The target was 30S ribosomal protein S16 from Candidatus Amesbacteria.

Target sequence: MLTIRLAPTGKKGRIQYRISVVENKSKLTGDPVEVLGFYNPHDKQLQCNQDRLKYWVSKGAVVSSKVKSLCLTS

Starting nanobody, numbered sequentially along the chain: QVQLQESGGGLVQAGGSLRLSCAASGRTSSIIEYGWFRQAPGKEREFVTAIHLIFDTINYADSVKGRFTISRDNAKNTAYLQMNSLKPEDTAVYYCAGLAVKLGVIVTLIDYWGQGTQVTVSS

Here is the predicted structure of the unmutated complex.
């Protein structure tokens, strides 16, 4: 099962996130199928590739609630 | 397409309390963070507090910790700043900020600002 979720990275107190397509949502290892962008809350920076996100959704990927809020909010 | 409107400012004696409100309208579902900033005369605008709506985290500037509390009412799309134990150095124009998602081929963030509300703390 493919999921699209936030993968944490960086140091304590300056955590940032990759927006990642991963094959097994129960595993937290850093081998994503594709990285669609990033979110850095400390620097208030977000980039999310909507075309690639929509592509993976069309292939059955399940989008986490946090990624929905960041990338698909209307 | 987000509008922010502050209210609740005024004149108060040192040691007193005020509650500021920030009402959001427009595309309010796009907001992921509310913040309060302030600017005293002759000084640069400084961070006061923020609440992150996705992670439910709150940050305060050291100068206001223990005296100020940020909160929100999701049903009213409103953020609040409860200011207790006010000091003359808290005198400033207080601004509400909203950090919102901007949709596009590459999704990014955009910030919105209110017009500000004056808080004056007399000694």
């Amino acid at each position: 099962m493919l999921t699209i979720r936030l993968a944490p990275t960086g140091k304590k107190g300056r955590i940032q996130y990759r927006i990642s397509v991963v094959e097994n949502k129960s595993k937290l290892t850093g081998d994503p199928v594709e990285v669609l962008g990033f979110y850095n809350p400390h620097d208030k920076q977000l980039q999310c590739n909507q075309d690639r996100l929509k592509y993976w959704v069309s292939k059955g990927a399940v989008v986490s609630s946090k990624v929905k809020s960041l990338c698909l909010t209307s | 397409q987000v509008q922010l409107q502050e209210s609740g400012g005024g004149l108060v004696q040192a040691g007193g309390s005020l509650r500021l409100s920030c009402a959001a309208s427009g595309r309010t579902s796009s907001i992921i963070e509310y913040g309060w900033f302030r600017q005293a005369p002759g000084k640069e605008r400084e961070f006061v507090t923020a609440i992150h709506l996705i992670f439910d985290t709150i940050n305060y500037a050291d100068s206001v910790k223990g005296r100020f509390t940020i909160s929100r009412d999701n049903a009213k799309n409103t953020a609040y700043l409860q200011m207790n134990s006010l000091k003359p150095e808290d005198t400033a124009v207080y601004y509400c900020a909203g950090l919102a998602v901007k949709l596009g081929v590459i999704v990014t963030l955009i910030d919105y600002w209110g017009q500000g509300t004056q808080v004056t703390v007399s000694s």

Every statement about structure or binding here rests on computation, with nothing measured in an experiment.

## Candidate 1: H52N/T108K

With H52N/T108K, predicted binding was stronger. In CDR2, H52 had both packed against and hydrogen-bonded to target Y39; the smaller asparagine kept just the bond. In CDR3, position 108 only grazed target L46, before and after. Elsewhere, binder E33 gained packing on target K44 and binder L103 on target L72, while binder I54 left target S69. Neither edit could be credited alone, and the pair became the parent sequence.

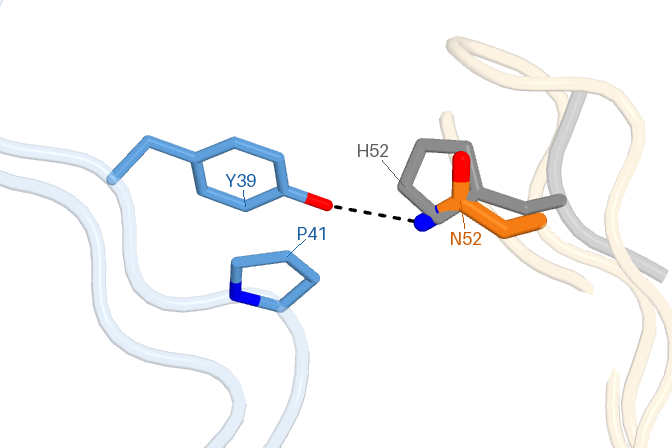
H52N near target Y39 and P41, with the old side chain gray, the new one orange and target residues blue. The close-ups each come from a single predicted structure, whose polar contacts are dashed; the text follows the consensus of the predictions, so the two can differ.

## Candidate 2: F55Y/V107T

F55Y/V107T sent computed binding sharply down. Tyrosine kept the packing of CDR2's F55 on target L6, Y17, Y39 and K66. In CDR3, threonine preserved V107's backbone hydrogen bond with target C48 and added a bond to target Q50, but lost its packing on C48, Q50 and C71. The new polar contact may have been poor compensation, though tyrosine's hydroxyl could also have been costly.

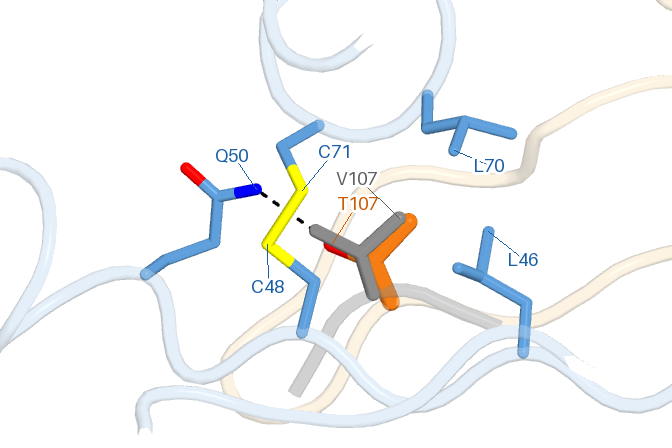
V107T among target C48, Q50 and C71.

## Candidate 3: L103H/V107M

L103H/V107M was far less likely to bind, by the model. In CDR3, L103 had rested on target L72, T73 and S74, and V107 against target C48, Q50 and C71. No reliable complex emerged, so whether the more polar histidine or the longer methionine was responsible stayed open.

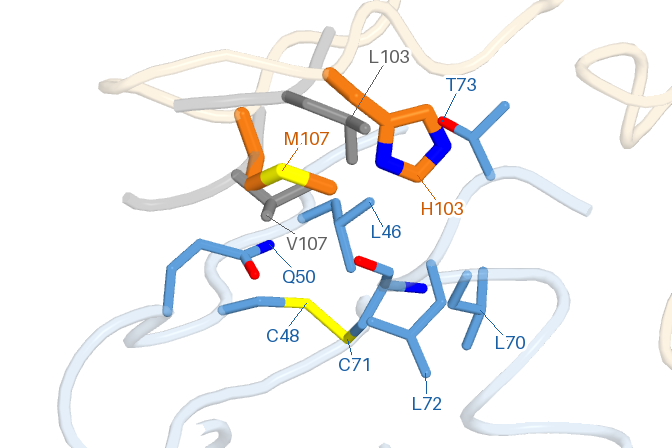
V107M and L103H beside target C48, Q50, C71, L72 and T73.

## Candidate 4: G104T/K108L

The modelled interaction got much weaker with G104T/K108L, and the binder could not be placed with confidence. These CDR3 positions had only brushed target Q50 and L46, respectively, so lost contacts explained little. Glycine permits backbone angles that other residues resist, and the loop may have needed that freedom.

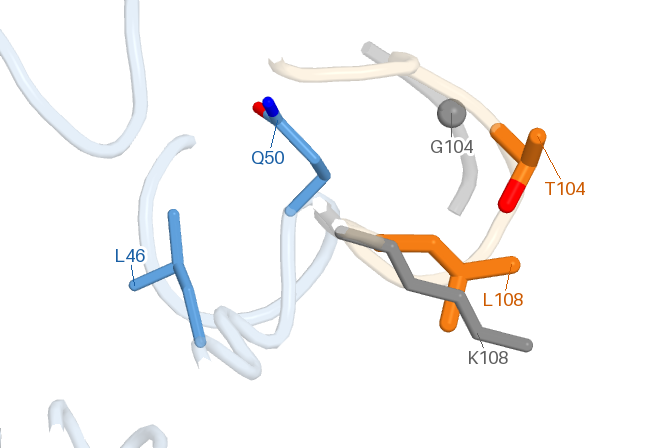
G104T and K108L near target Q50 and L46.

## Candidate 5: F55R/G104N

F55R/G104N was predicted to be severely damaging, leaving no trustworthy pose. Binder F55 had lain against target L6, Y17, Y39 and K66, a largely hydrophobic patch where arginine's charge would plausibly be unwelcome, especially near a lysine. The loss of the CDR3 glycine could equally have contributed.

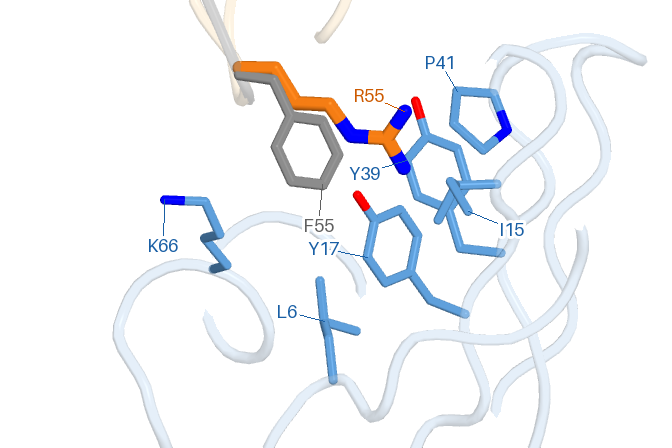
F55R laid onto the parent sequence's pose, near target L6, Y17, Y39 and K66.

## Candidate 6: G104H/V107L

Predicted binding was far weaker for G104H/V107L, whose placement was uncertain. Leucine is hydrophobic like valine but longer and differently branched, so it might have fitted poorly against target C48, Q50 and C71. Histidine also added bulk where glycine had skimmed target Q50, and the effects could not be separated.

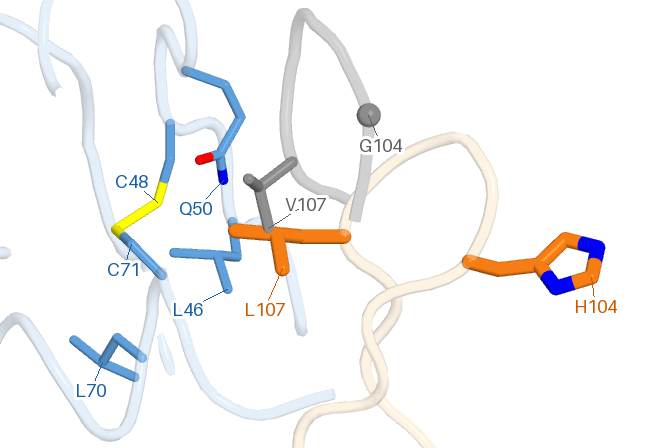
V107L and G104H around target C48, Q50 and C71.

## Candidate 7: L109A

L109A alone made computed binding fall steeply. This CDR3 leucine had packed along the target strand formed by K44, Q45 and L46. With only a methyl group left, no dependable pose remained, suggesting that the leucine's hydrophobic bulk anchored the loop.

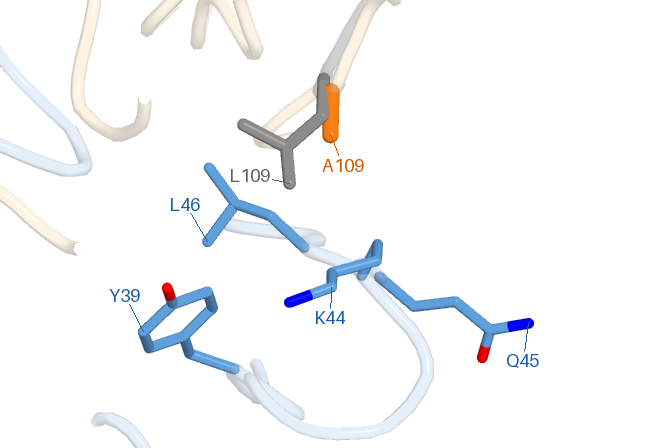
L109A laid onto the parent sequence's pose, beside target K44, Q45 and L46.

## Candidate 8: L99V/L109Y

By the model, L99V/L109Y was much less likely to bind, and it yielded no convincing complex. Both CDR3 leucines had packed on target K44, with L109 also covering Q45 and L46. Valine might have fallen short, or tyrosine might have crowded the strand.

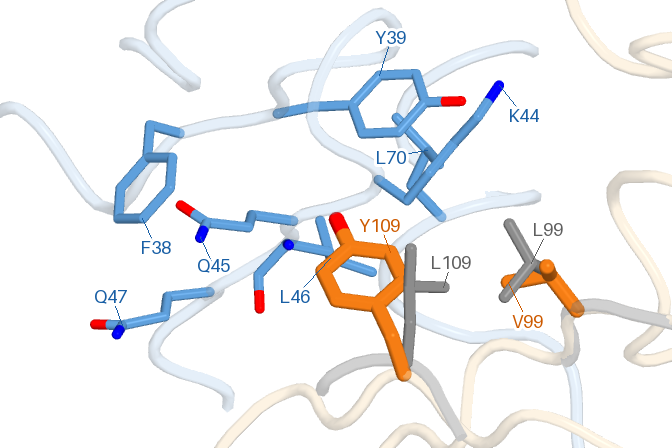
L109Y and L99V laid onto the parent sequence's pose, around target K44, Q45 and L46.

## Candidate 9: S29H/F55G

S29H/F55G greatly weakened the modelled interaction and left the pose unresolved. In CDR1, S29 had hydrogen-bonded to the backbone of target S74, which the larger histidine might not manage. Glycine at binder position 55 removed the whole ring that had covered target Y17 and Y39, another plausible cause.

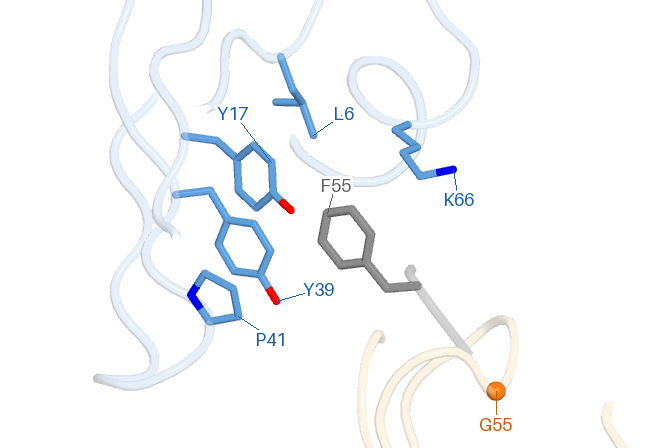
F55G laid onto the parent sequence's pose, near target L6, Y17, Y39 and K66.

## Candidate 10: F55M/L103Y

Computed binding went down with F55M/L103Y. Binder M55 still packed on target Y17 and Y39 but missed L6 and K66, perhaps because a flexible chain covers less than a ring. Binder Y103 held target L72 and T73 while exchanging S74 for C71. Binder V107 lost C71, and although it and V101 picked up target L46, the parent sequence stayed ahead.

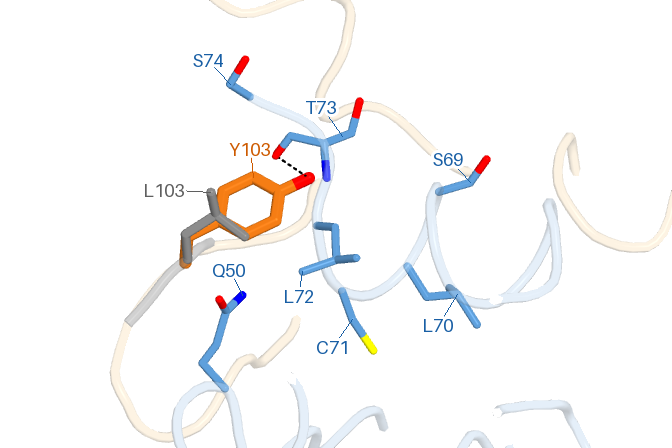
L103Y beside target C71, L72, T73 and S74.

## Candidate 11: I54L/D111W

I54L/D111W was predicted to be advantageous. In CDR2, leucine kept isoleucine's packing on target K66 and L70. In CDR3, D111 had made no lasting contact, whereas tryptophan packed on target K44. An aromatic ring suits lysine's long aliphatic stem, making this a plausible, though not isolated, source of the gain.

Binder R27 also reached target S74, and binder V101 and V107 reached target L46. Meanwhile, binder V105 lost its backbone hydrogen bond with target Q50, and binder I106 its packing on target Q47 and N49. This candidate became the parent sequence.

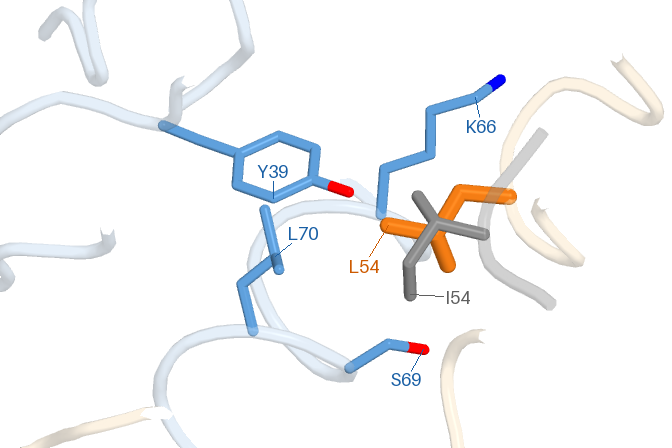
I54L near target K66 and L70.

## Candidate 12: V105P

V105P left predicted binding about the same. Neither valine nor proline held a steady target contact at this CDR3 position, and the loop apparently accommodated the rigid ring. The edit was not kept.

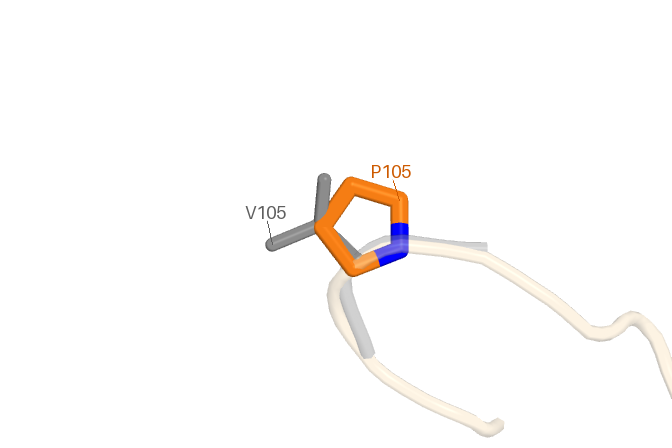
V105P, with no target residue close enough to be drawn.

## Candidate 13: N52H/L103R

The modelled interaction got weaker with N52H/L103R. Restoring the binder's histidine preserved the hydrogen bond to target Y39. Binder R103 kept packing on target L72 and T73, lost S74 and hydrogen-bonded to the T73 backbone, while binder L54 gained target S69. These contacts did not clearly explain the decline, and neither edit was retained.

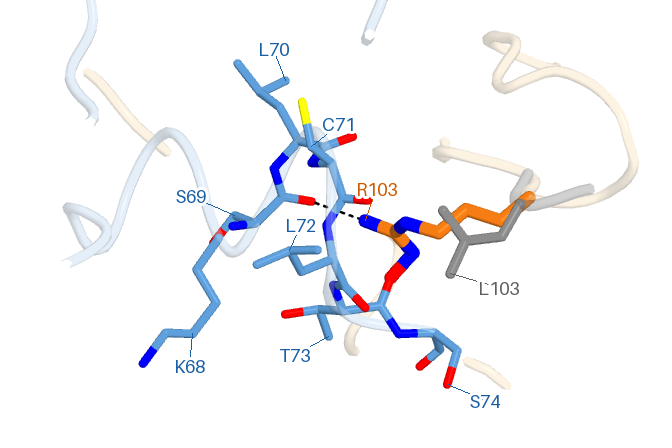
L103R beside target L72, T73 and S74.

## Candidate 14: L54S/F55L

L54S/F55L was predicted to be highly damaging, with no credible pose. Binder L54 had packed on target K66 and L70, and F55 on the neighbouring patch around target Y17 and Y39. Shrinking both side chains, and making one polar, probably stripped too much hydrophobic surface from CDR2.

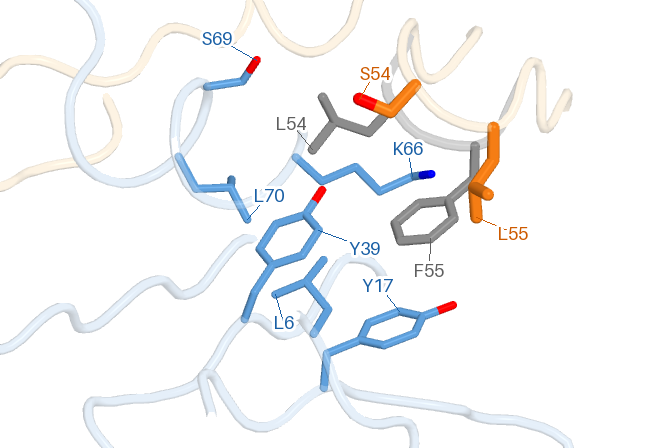
F55L and L54S laid onto the parent sequence's pose, near target Y17, Y39, K66 and L70.

## Candidate 15: V101T

V101T made predicted binding stronger. This CDR3 valine had packed on target L46 and L70; threonine, similarly shaped but bearing a hydroxyl, kept only L70. Further along the loop, V105 regained its backbone hydrogen bond with target Q50, and I106 its packing on target Q47 and N49. The benefit therefore seemed indirect, perhaps from the loop settling better along the target strand. V101T joined the parent sequence.

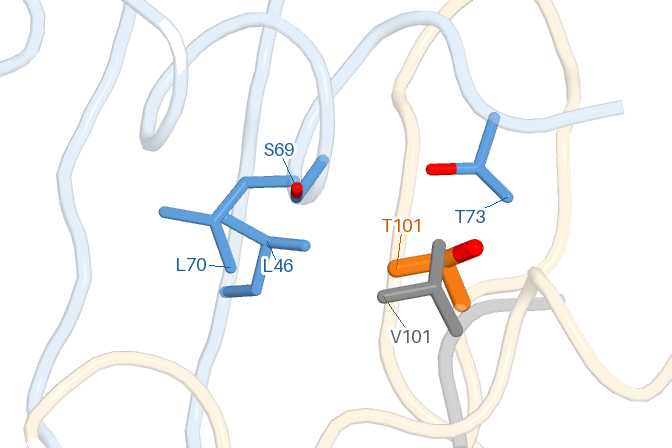
V101T near target L46 and L70.

## Candidate 16: D56G/V105P

D56G/V105P was predicted to be tolerated, with essentially no change. Position 56 in CDR2 had no stable target contact as either residue. Binder P105 kept the backbone hydrogen bond with target Q50, presumably through its carbonyl, since proline lacks an amide hydrogen. The parent sequence stood.

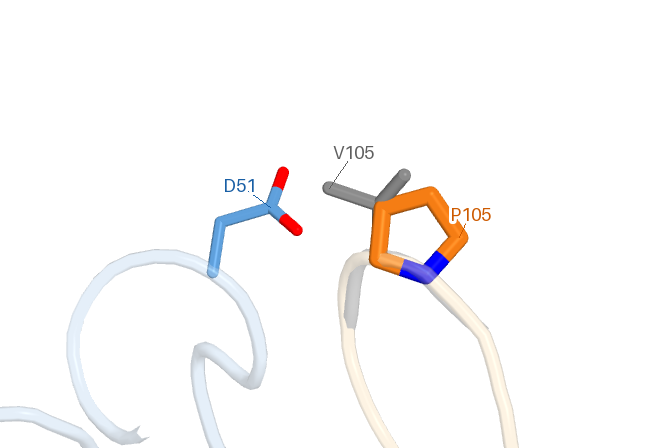
V105P near target D51.

## Candidate 17: I31L/V105P

Computed binding held roughly level with I31L/V105P. Neither isoleucine nor leucine at position 31 in CDR1 consistently touched the target, and proline again preserved the backbone bond with target Q50. Neither edit was carried forward.

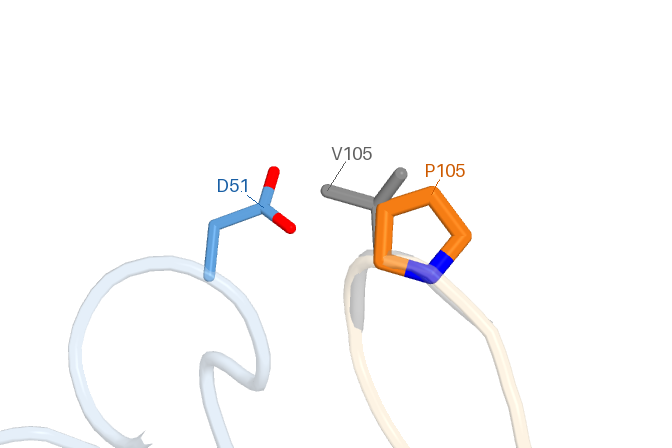
V105P in this candidate, with target D51 nearby.

## Candidate 18: G104Y/V107F

With G104Y/V107F, predicted binding was much weaker. Binder Y104 lost glycine's faint touch on target Q50. Binder F107 retained packing on target C48, Q50 and C71 and added L70, but lost the backbone bond with C48. The bond between binder V105 and Q50 also disappeared.

Binder L109 gained target Y39 as binder F55 lost it, and binder L103 lost packing on target T73. The added bulk may have pushed CDR3 off the strand, sacrificing backbone pairing.

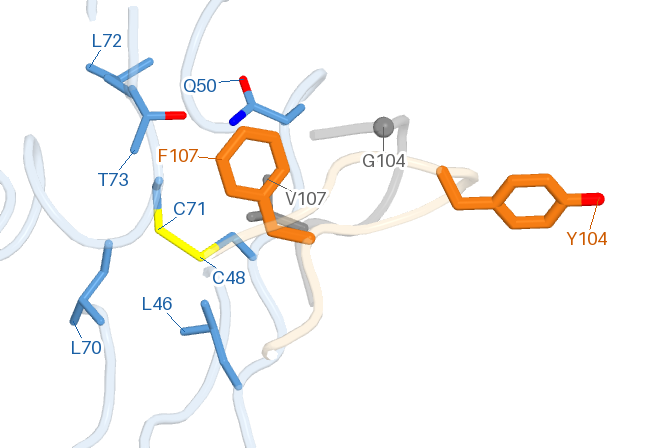
V107F and G104Y around target C48, Q50, L70 and C71.

## Candidate 19: E33K/L103N

E33K/L103N made binding far less likely, by the model, and gave no reliable pose. In CDR1, E33 had packed on target K44 and formed a salt bridge with it, so lysine probably replaced attraction with repulsion. Asparagine also displaced the binder leucine that had rested on target T73, so the charge reversal was not tested alone.

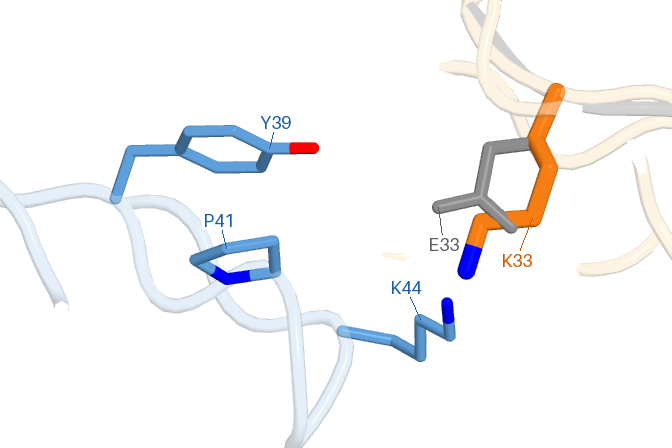
E33K laid onto the parent sequence's pose, near target Y39, P41 and K44.

## What the predictions favored

The best design was candidate 15, carrying H52N/I54L/V101T/T108K/D111W. Its predicted binding was far stronger than the starting nanobody's, and its interface was modelled with confidence.

Final sequence: QVQLQESGGGLVQAGGSLRLSCAASGRTSSIIEYGWFRQAPGKEREFVTAINLLFDTINYADSVKGRFTISRDNAKNTAYLQMNSLKPEDTAVYYCAGLATKLGVIVKLIWYWGQGTQVTVSS

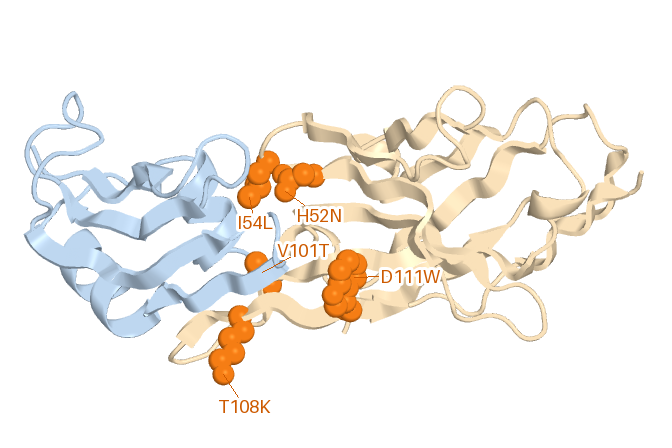
The final complex, with the target pale blue, the binder pale orange and side chains differing from the start as orange spheres.

The predictions favored a CDR3 lying along the target strand from K44 to Q50, with backbone hydrogen bonds from binder V107 to C48 and from V105 to Q50. Compact, hydrophobic V107 packed toward target C71, I106 covered target Q47 and N49, and L109 supplied bulk that alanine could not replace. Target K44 was best served by the binder's acidic E33 together with L99, L109 and W111.

Around target Y17, Y39 and K66, the model preferred phenylalanine at binder position 55, with N52 hydrogen-bonding to Y39. Target L70 took packing from binder I32, L54 and T101, where threonine beat valine. At the target's C-terminus, binder L103 packed on T73, while R27 and S29 bonded to the backbone of T73 and S74.

The predictions argued against trimming L109, reversing E33's charge, or replacing F55, L103, G104 or V107, although only L109A was tested alone. Binder positions 31, 56 and 105 accepted the substitutions tried without predicted benefit.